Designing a minibinder for a Microvirga replication protein

The target is the plasmid replication protein C C-terminal domain-containing protein from Microvirga.

Target sequence: MILEACPTLSDYPEPIEDVSDIVAAGRYLRGSLGANESAWNEAVAEIGLVRAAVTVIYVLQLYDDDVSSGEGRIKNPGGYFRAMARLVKAGKIDLSVELLAMRRRRMS

Starting binder: NKKLDEFAAEIEALAKQLSDPNLTAKEIRALQKKLKNLLARIRQYGKEVHAKGEATEAIVNIIFRQKLAVKELQGIAKKKLEKVLS

This is the structural model for those sequences.
């Protein structure tokens, strides 16, 4: 499901089969957003390791879509990650719902 | 890393060519072909680095950022082509 929602992850070089793989991918790829270690550590403290990693992957796919379209609306993807993590903590965003919506958009 | 430096230079050169406000549709399409080729070579290099056991976190991040930079240039080229053809 996550690879269907977030195809940018297909360029990650390790297999992604279970939750521990997702966590490893998210930890590694946070640097691709320009999110520093303190932003990562803050997200982990606020929403837990799994949701922090999924947030990285979700934001990375949003950023990939934004740059590929030529719209360029996301100027600071690391800042976008921090903002998204805060919304997840506040319960204003449900990552499962967002990933299903992304998958639906790619199927249409 | 020599290969990653080569990719960075190619990305920069293509970005400079795409910044030209007077590109024709033919020139934009030629640049799109170069961008497609570059993206494929970056992806292949990522696979090779992984197969050799050389895929450190830093290298993975650079490869991923270069993929995204090429995709950004592809988006810019697409927008420019649409404008020229309208």
């Amino acid at each position: 499901m996550i690879l269907e929602a977030c195809p940018t992850l297909s360029d990650y070089p390790e297999p992604i089969e279970d939750v521990s793989d997702i966590v490893a991918a998210g930890r590694y790829l946070r640097g691709s957003l320009g999110a520093n270690e303190s932003a990562w550590n803050e997200a982990v403290a606020e929403i837990g390791l799994v949701r922090a990693a999924v947030t990285v992957i979700y934001v990375l796919q949003l950023y990939d879509d934004d740059v590929s379209s030529g719209e360029g609306r996301i100027k600071n993807p690391g800042g976008y990650f921090r903002a998204m993590a805060r919304l997840v903590k506040a319960g204003k965003i449900d990552l499962s719902v967002e990933l299903l919506a992304m998958r639906r958009r790619r199927m249409s | 890393n020599k290969k990653l430096d080569e990719f960075a230079a190619e990305i920069e050169a293509l970005a400079k060519q795409l910044s030209d406000p007077n590109l024709t549709a033919k020139e934009i399409r030629a640049l799109q072909k170069k961008l497609k080729n570059l993206l494929a070579r970056i992806r292949q290099y990522g696979k090779e680095v992984h197969a050799k056991g050389e895929a450190t976190e830093a290298i993975v991040n650079i490869i991923f950022r270069q993929k995204l930079a090429v995709k950004e240039l592809q988006g810019i080229a697409k927008k420019k082509l649409e404008k020229v053809l309208s």

Every structure and binding verdict here comes from a computed prediction of the interface, not from a measurement.

Step 1. Is the predicted effect of E72→P, in the binder's third helix, enhancing, neutral or detrimental? Result: Strongly detrimental. Binder E72 rests against target V67, but the proline variant has no reliably placed complex. Proline lacks a backbone NH and tends to kink helices, so it may distort this one. The starting design remains the parent sequence, the best so far and the base for the next swap.

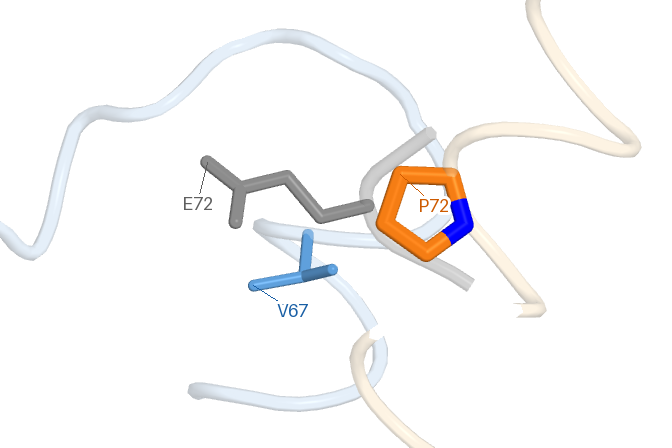
E72→P near target V67, with the old side chain in gray, the new one in orange and the target's residues in blue. Each close-up shows one of several predicted models, with close polar atoms joined by dashes; the description keeps to bonds found in a majority of the models.

Step 2. How would R43→S, in the binder's second helix, change engagement with the target? Result: Predicted engagement weakens greatly, and the swap is dropped. Binder R43 lies against target D11 and forms a salt bridge with it. Serine is short and uncharged, which probably explains why the variant finds no dependable position on the target.

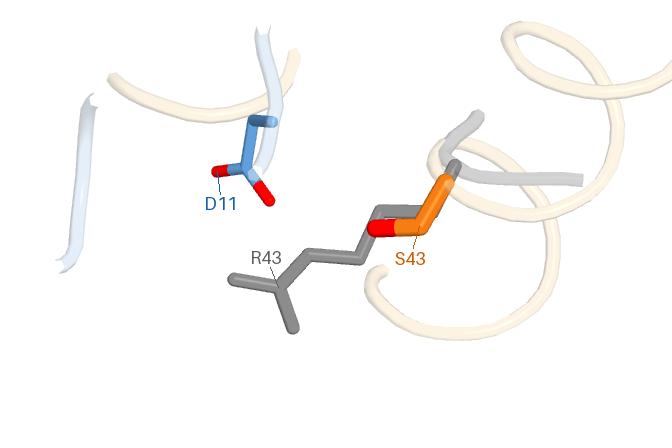
R43→S, shown with target D11.

Step 3. Would we regret ordering L68→I, in the binder's third helix? Result: Probably; predicted binding gets much worse. Binder L68 touches target Y63 and D64, whereas the isoleucine variant's placement is uncertain. Isoleucine is similarly hydrophobic but branches next to the backbone, so shape appears to matter here. The parent sequence stands.

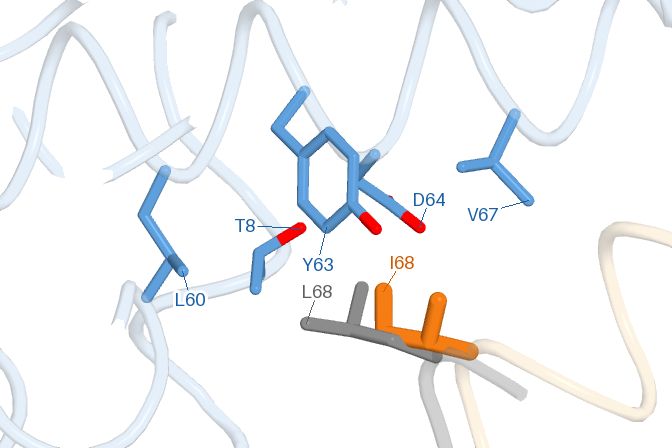
L68→I beside target T8, L60, Y63, D64 and V67.

Step 4. F64→Y, in the binder's third helix: keep or toss? Result: Toss; predicted binding worsens sharply. Binder F64 nestles among target T8, D11, Y12, L29, S32 and L60. With tyrosine, no convincing complex emerges. A snug, partly hydrophobic pocket may have neither room nor a hydrogen-bond partner for the added hydroxyl.

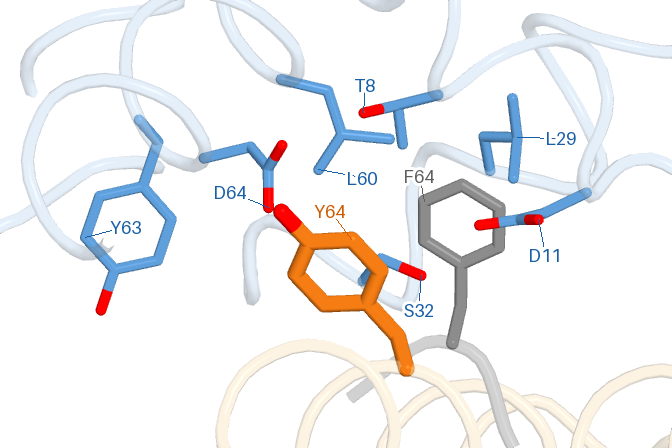
F64→Y among target T8, D11, L29, S32, L60, Y63 and D64.

Step 5. How should we classify the binder swap L68→E: enhancing, neutral or detrimental? Result: Strongly detrimental to predicted affinity, so leucine stays. The variant cannot be placed with confidence. Glutamate would replace a nonpolar contact at target Y63 and D64 with a negative charge, which is costly to bury and likely repelled by D64.

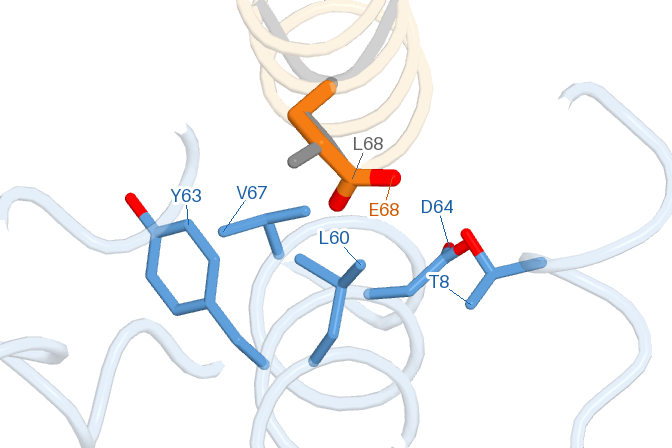
L68→E laid onto the earlier design's pose, with target T8, L60, Y63, D64 and V67.

Step 6. What would R65→M, in the binder's third helix, do to engagement? Result: It greatly weakens modelled engagement and is not kept. Binder R65 hydrogen-bonds to the backbone of target G31 and leans on target S32. Methionine offers a long side chain but no donor group, a plausible reason why this variant's binding mode is unresolved.

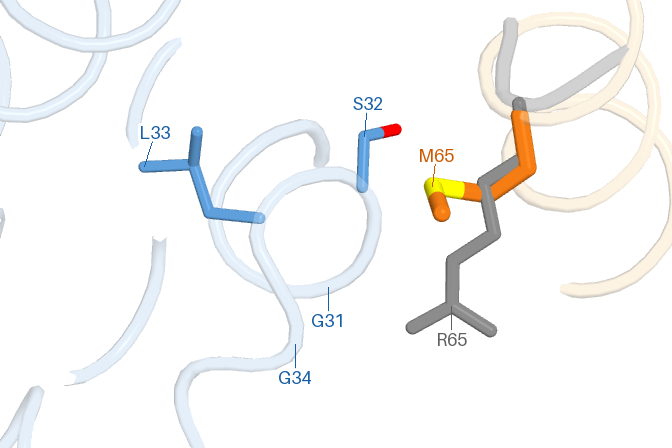
R65→M laid onto the earlier design's pose, with target G31, S32, L33 and G34.

Step 7. Is E57→D, in the binder's third helix, an order we would regret? Result: Probably; predicted binding gets worse. Binder E57 lies against target Y28. The shorter aspartate instead forms a salt bridge with target R30 and touches G31, and the binder shifts. Binder H50 and V60 pick up target Y28, and V60 also meets G31. However, binder R43 loses its contact and salt bridge with target D11, and H50 loses its hydrogen bond to the backbone of target P13. The new contacts apparently fail to repay those losses, and the parent sequence is unchanged.

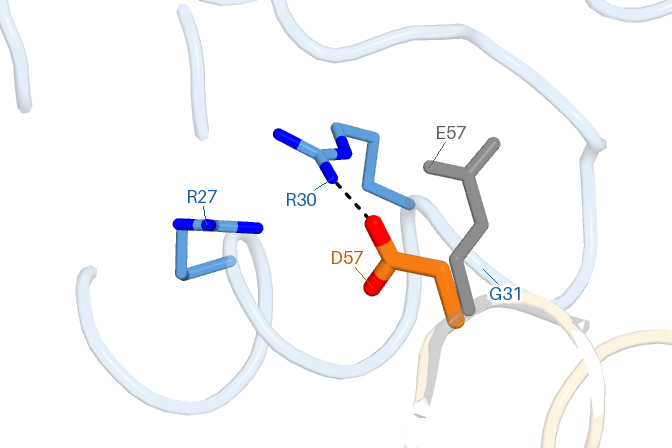
E57→D with target R27, R30 and G31, the old binder laid onto the new pose.

Step 8. Keep or toss K79→S, late in the binder's third helix? Result: Toss; predicted binding worsens. Binder K79 reaches G70 in a target loop, and the serine variant has no well-defined pose. Serine may be too short to reach the loop, though this modest contact does not fully explain the result.

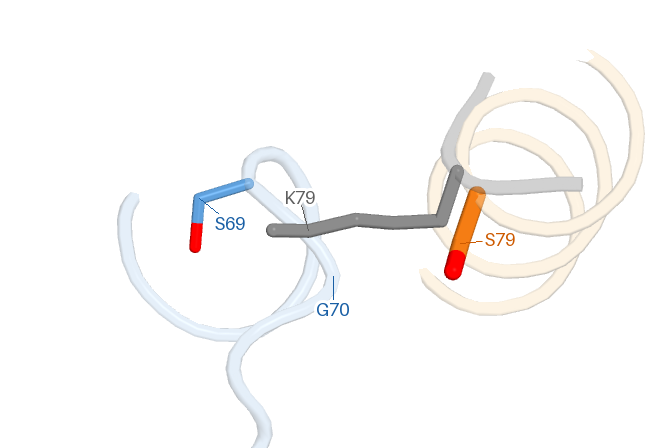
K79→S near target S69 and G70.

Step 9. Is the binder swap L68→F enhancing, neutral or detrimental? Result: Enhancing for predicted affinity. Phenylalanine keeps leucine's contacts with target Y63 and D64 and extends to L60 and V67. Elsewhere, binder A55 meets target P13, binder E57 gains a salt bridge with target R30, and binder K79 hydrogen-bonds to the backbone of target G70. The broad ring seems to cover this largely nonpolar patch better than leucine or isoleucine, without glutamate's charge. This variant becomes the parent sequence.

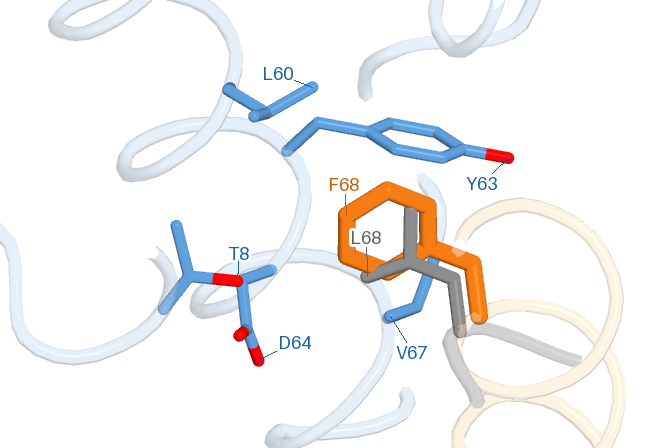
L68→F beside target T8, L60, Y63, D64 and V67.

Step 10. How would K67→H, in the binder's third helix, alter engagement? Result: Predicted engagement weakens greatly, so lysine stays. Binder K67 hydrogen-bonds to both the side chain and backbone of target T8 and forms a salt bridge with target D11. Histidine is shorter and mostly uncharged at neutral pH, so it probably cannot supply that network. No trustworthy pose is found.

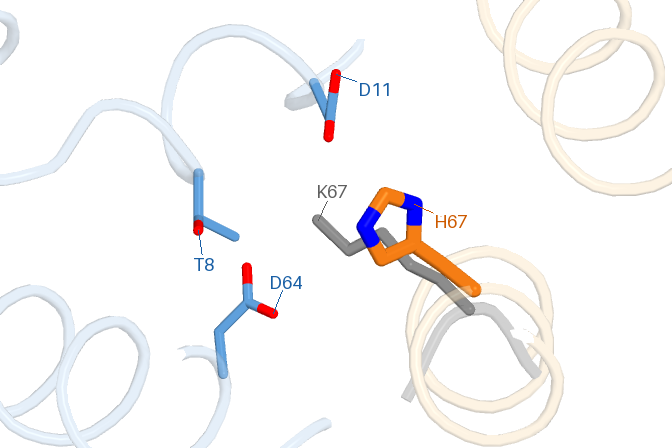
K67→H with target T8, D11 and D64.

Step 11. Would we regret ordering G46→L, in the binder's second helix? Result: No; predicted binding improves greatly. Binder G46 has no consistent contact with the target, while leucine settles against target P13. Binder H50 gives up its hydrogen bond to the P13 backbone, binder A55 leaves P13, and binder V60 leaves target Y12. Nonpolar contact with the proline ring likely outweighs these losses, and replacing glycine may also steady the helix. The parent sequence now carries L46 and F68.

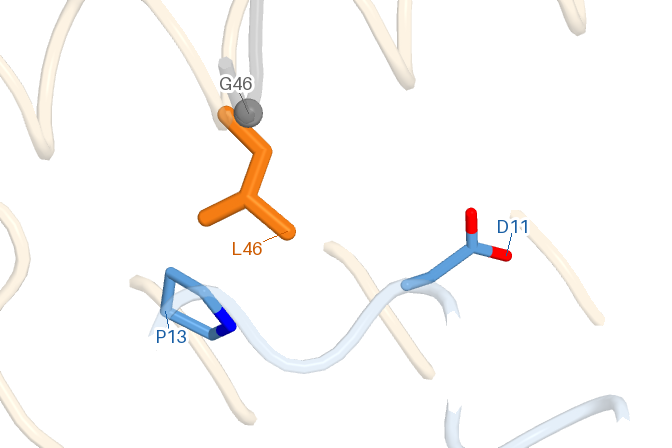
G46→L near target D11 and P13.

Step 12. The binder swap E72→Y: keep or toss? Result: Keep; predicted binding improves. Glutamate touches target V67, whereas tyrosine spans V67 and G70, and binder F68 renews its contact with V67. An aromatic ring probably covers this surface better than a charged side chain, while preserving the helix in a way proline would not. Y72 joins the parent sequence.

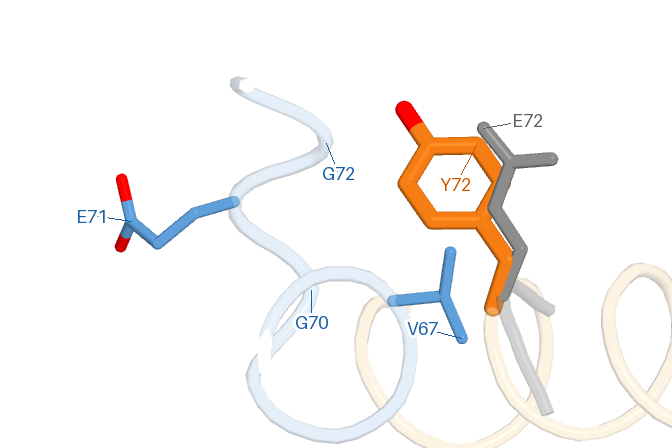
E72→Y beside target V67, G70, E71 and G72.

Step 13. Does the binder swap K67→Q count as enhancing, neutral or detrimental? Result: Strongly detrimental in the prediction, and it is discarded. Lysine's hydrogen bonds to target T8 and salt bridge with target D11 give way to a glancing contact between glutamine and D11. Binder F68 gains target T8, but binder R43 no longer sits snugly against D11. Together with the histidine result, this suggests that polarity alone cannot replace lysine's charge and reach.

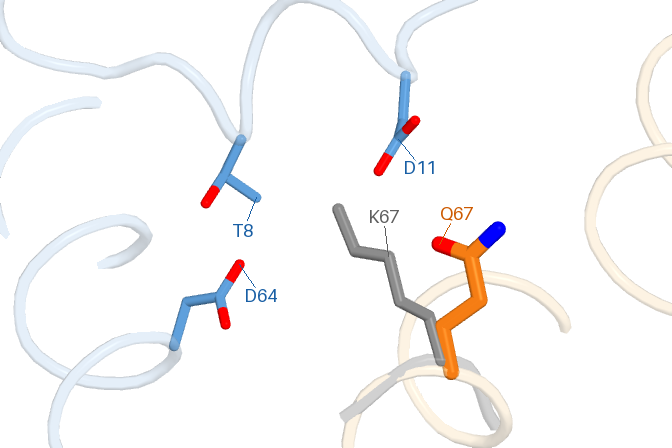
K67→Q with target T8, D11 and D64.

Step 14. How would the binder swap F68→K change engagement? Result: Modelled engagement weakens greatly, so phenylalanine stays. Binder F68 covers target L60, Y63, D64 and V67, while the lysine variant has no clear docking position. Although lysine could in principle pair with D64, both charges tried here fare badly, suggesting that the patch favors a well-fitting nonpolar surface.

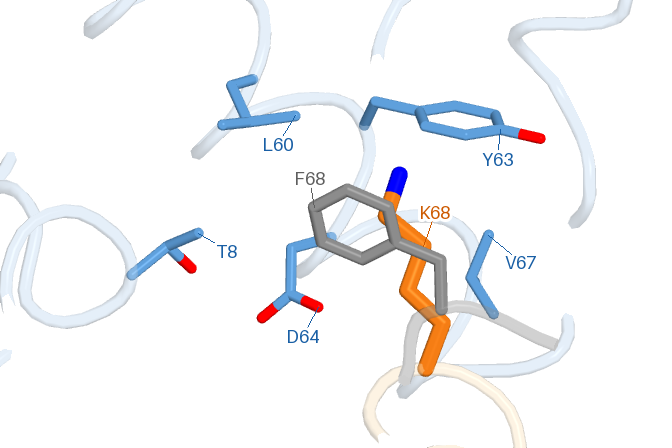
F68→K beside target T8, L60, Y63, D64 and V67.

Step 15. Is the binder swap F64→H one we would regret ordering? Result: Probably; predicted binding gets much worse, and the parent sequence stands. Binder F64 now sits against target D11, Y12 and L29. Histidine offers a smaller, more polar ring, and the complex becomes uncertain. As with tyrosine, polar atoms on the ring seem poorly suited to this pocket.

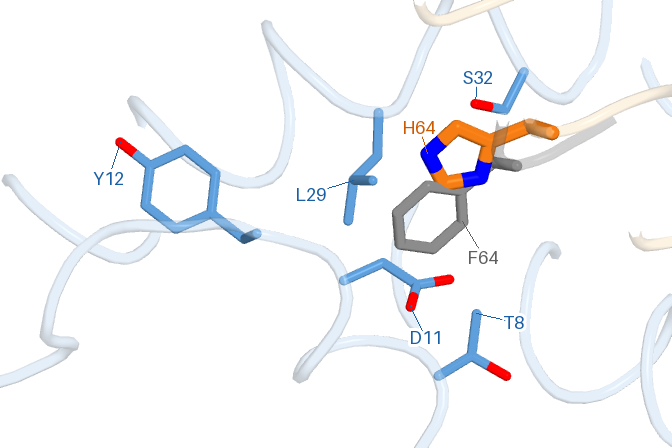
F64→H among target T8, D11, Y12, L29 and S32.

Step 16. H50→D, in the binder's second helix: keep or toss? Result: Toss; predicted binding worsens sharply. Binder H50 touches target P13 and E14 and hydrogen-bonds to E14. Aspartate still touches P13 but loses the hydrogen bond and brings a negative charge close to E14, so repulsion likely adds to the cost.

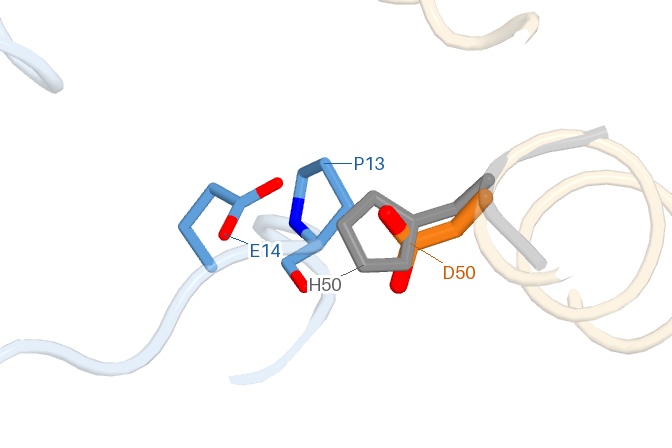
H50→D near target P13 and E14.

The best design overall is the parent sequence from step 12, carrying G46→L, L68→F and E72→Y. It is predicted to bind far better than the starting design, and its interface is modelled with confidence.

Final binder: NKKLDEFAAEIEALAKQLSDPNLTAKEIRALQKKLKNLLARIRQYLKEVHAKGEATEAIVNIIFRQKFAVKYLQGIAKKKLEKVLS

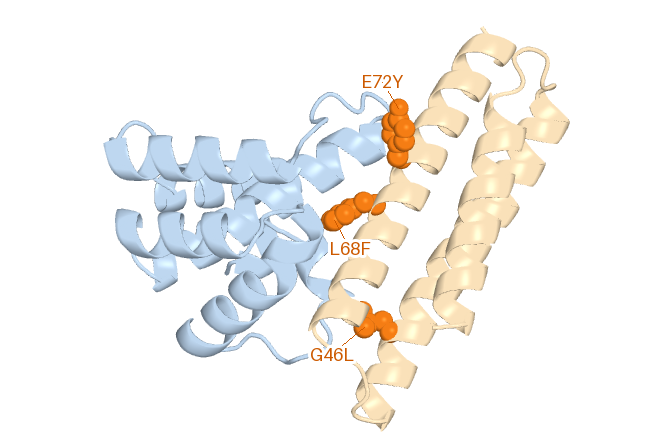
The whole final complex, with the target in pale blue, the binder in pale orange and the side chains that differ from the start as orange spheres.

For this target, the predictions favor nonpolar and aromatic contacts supported by well-placed polar groups. On the binder's third helix, they favor phenylalanine at 64 against target Y12 and L29, phenylalanine at 68 across target L60, Y63, D64 and V67, and tyrosine at 72 over target V67 and G70. On the second helix, they favor leucine at 46 against target P13.

Around these, the predictions favor long, positive side chains: binder R43 and K67 at target D11, R65 at the backbone of target G31, and K79 by target G70 and E71. Binder H50 supplies a hydrogen bond to target E14, and binder E57 pairs with target R27 and R30. Binder N61 hydrogen-bonds to the target backbone at Y28 and S32, and binder K71 pairs with target D64, but neither is tested by a swap.

In the binder, the predictions argue against proline at 72, polar rings at 64, isoleucine or either charge at 68, and an acid at 50. They also disfavor shortening the glutamate at 57 or trading the positive side chains at 43, 65, 67 and 79 for shorter, uncharged ones.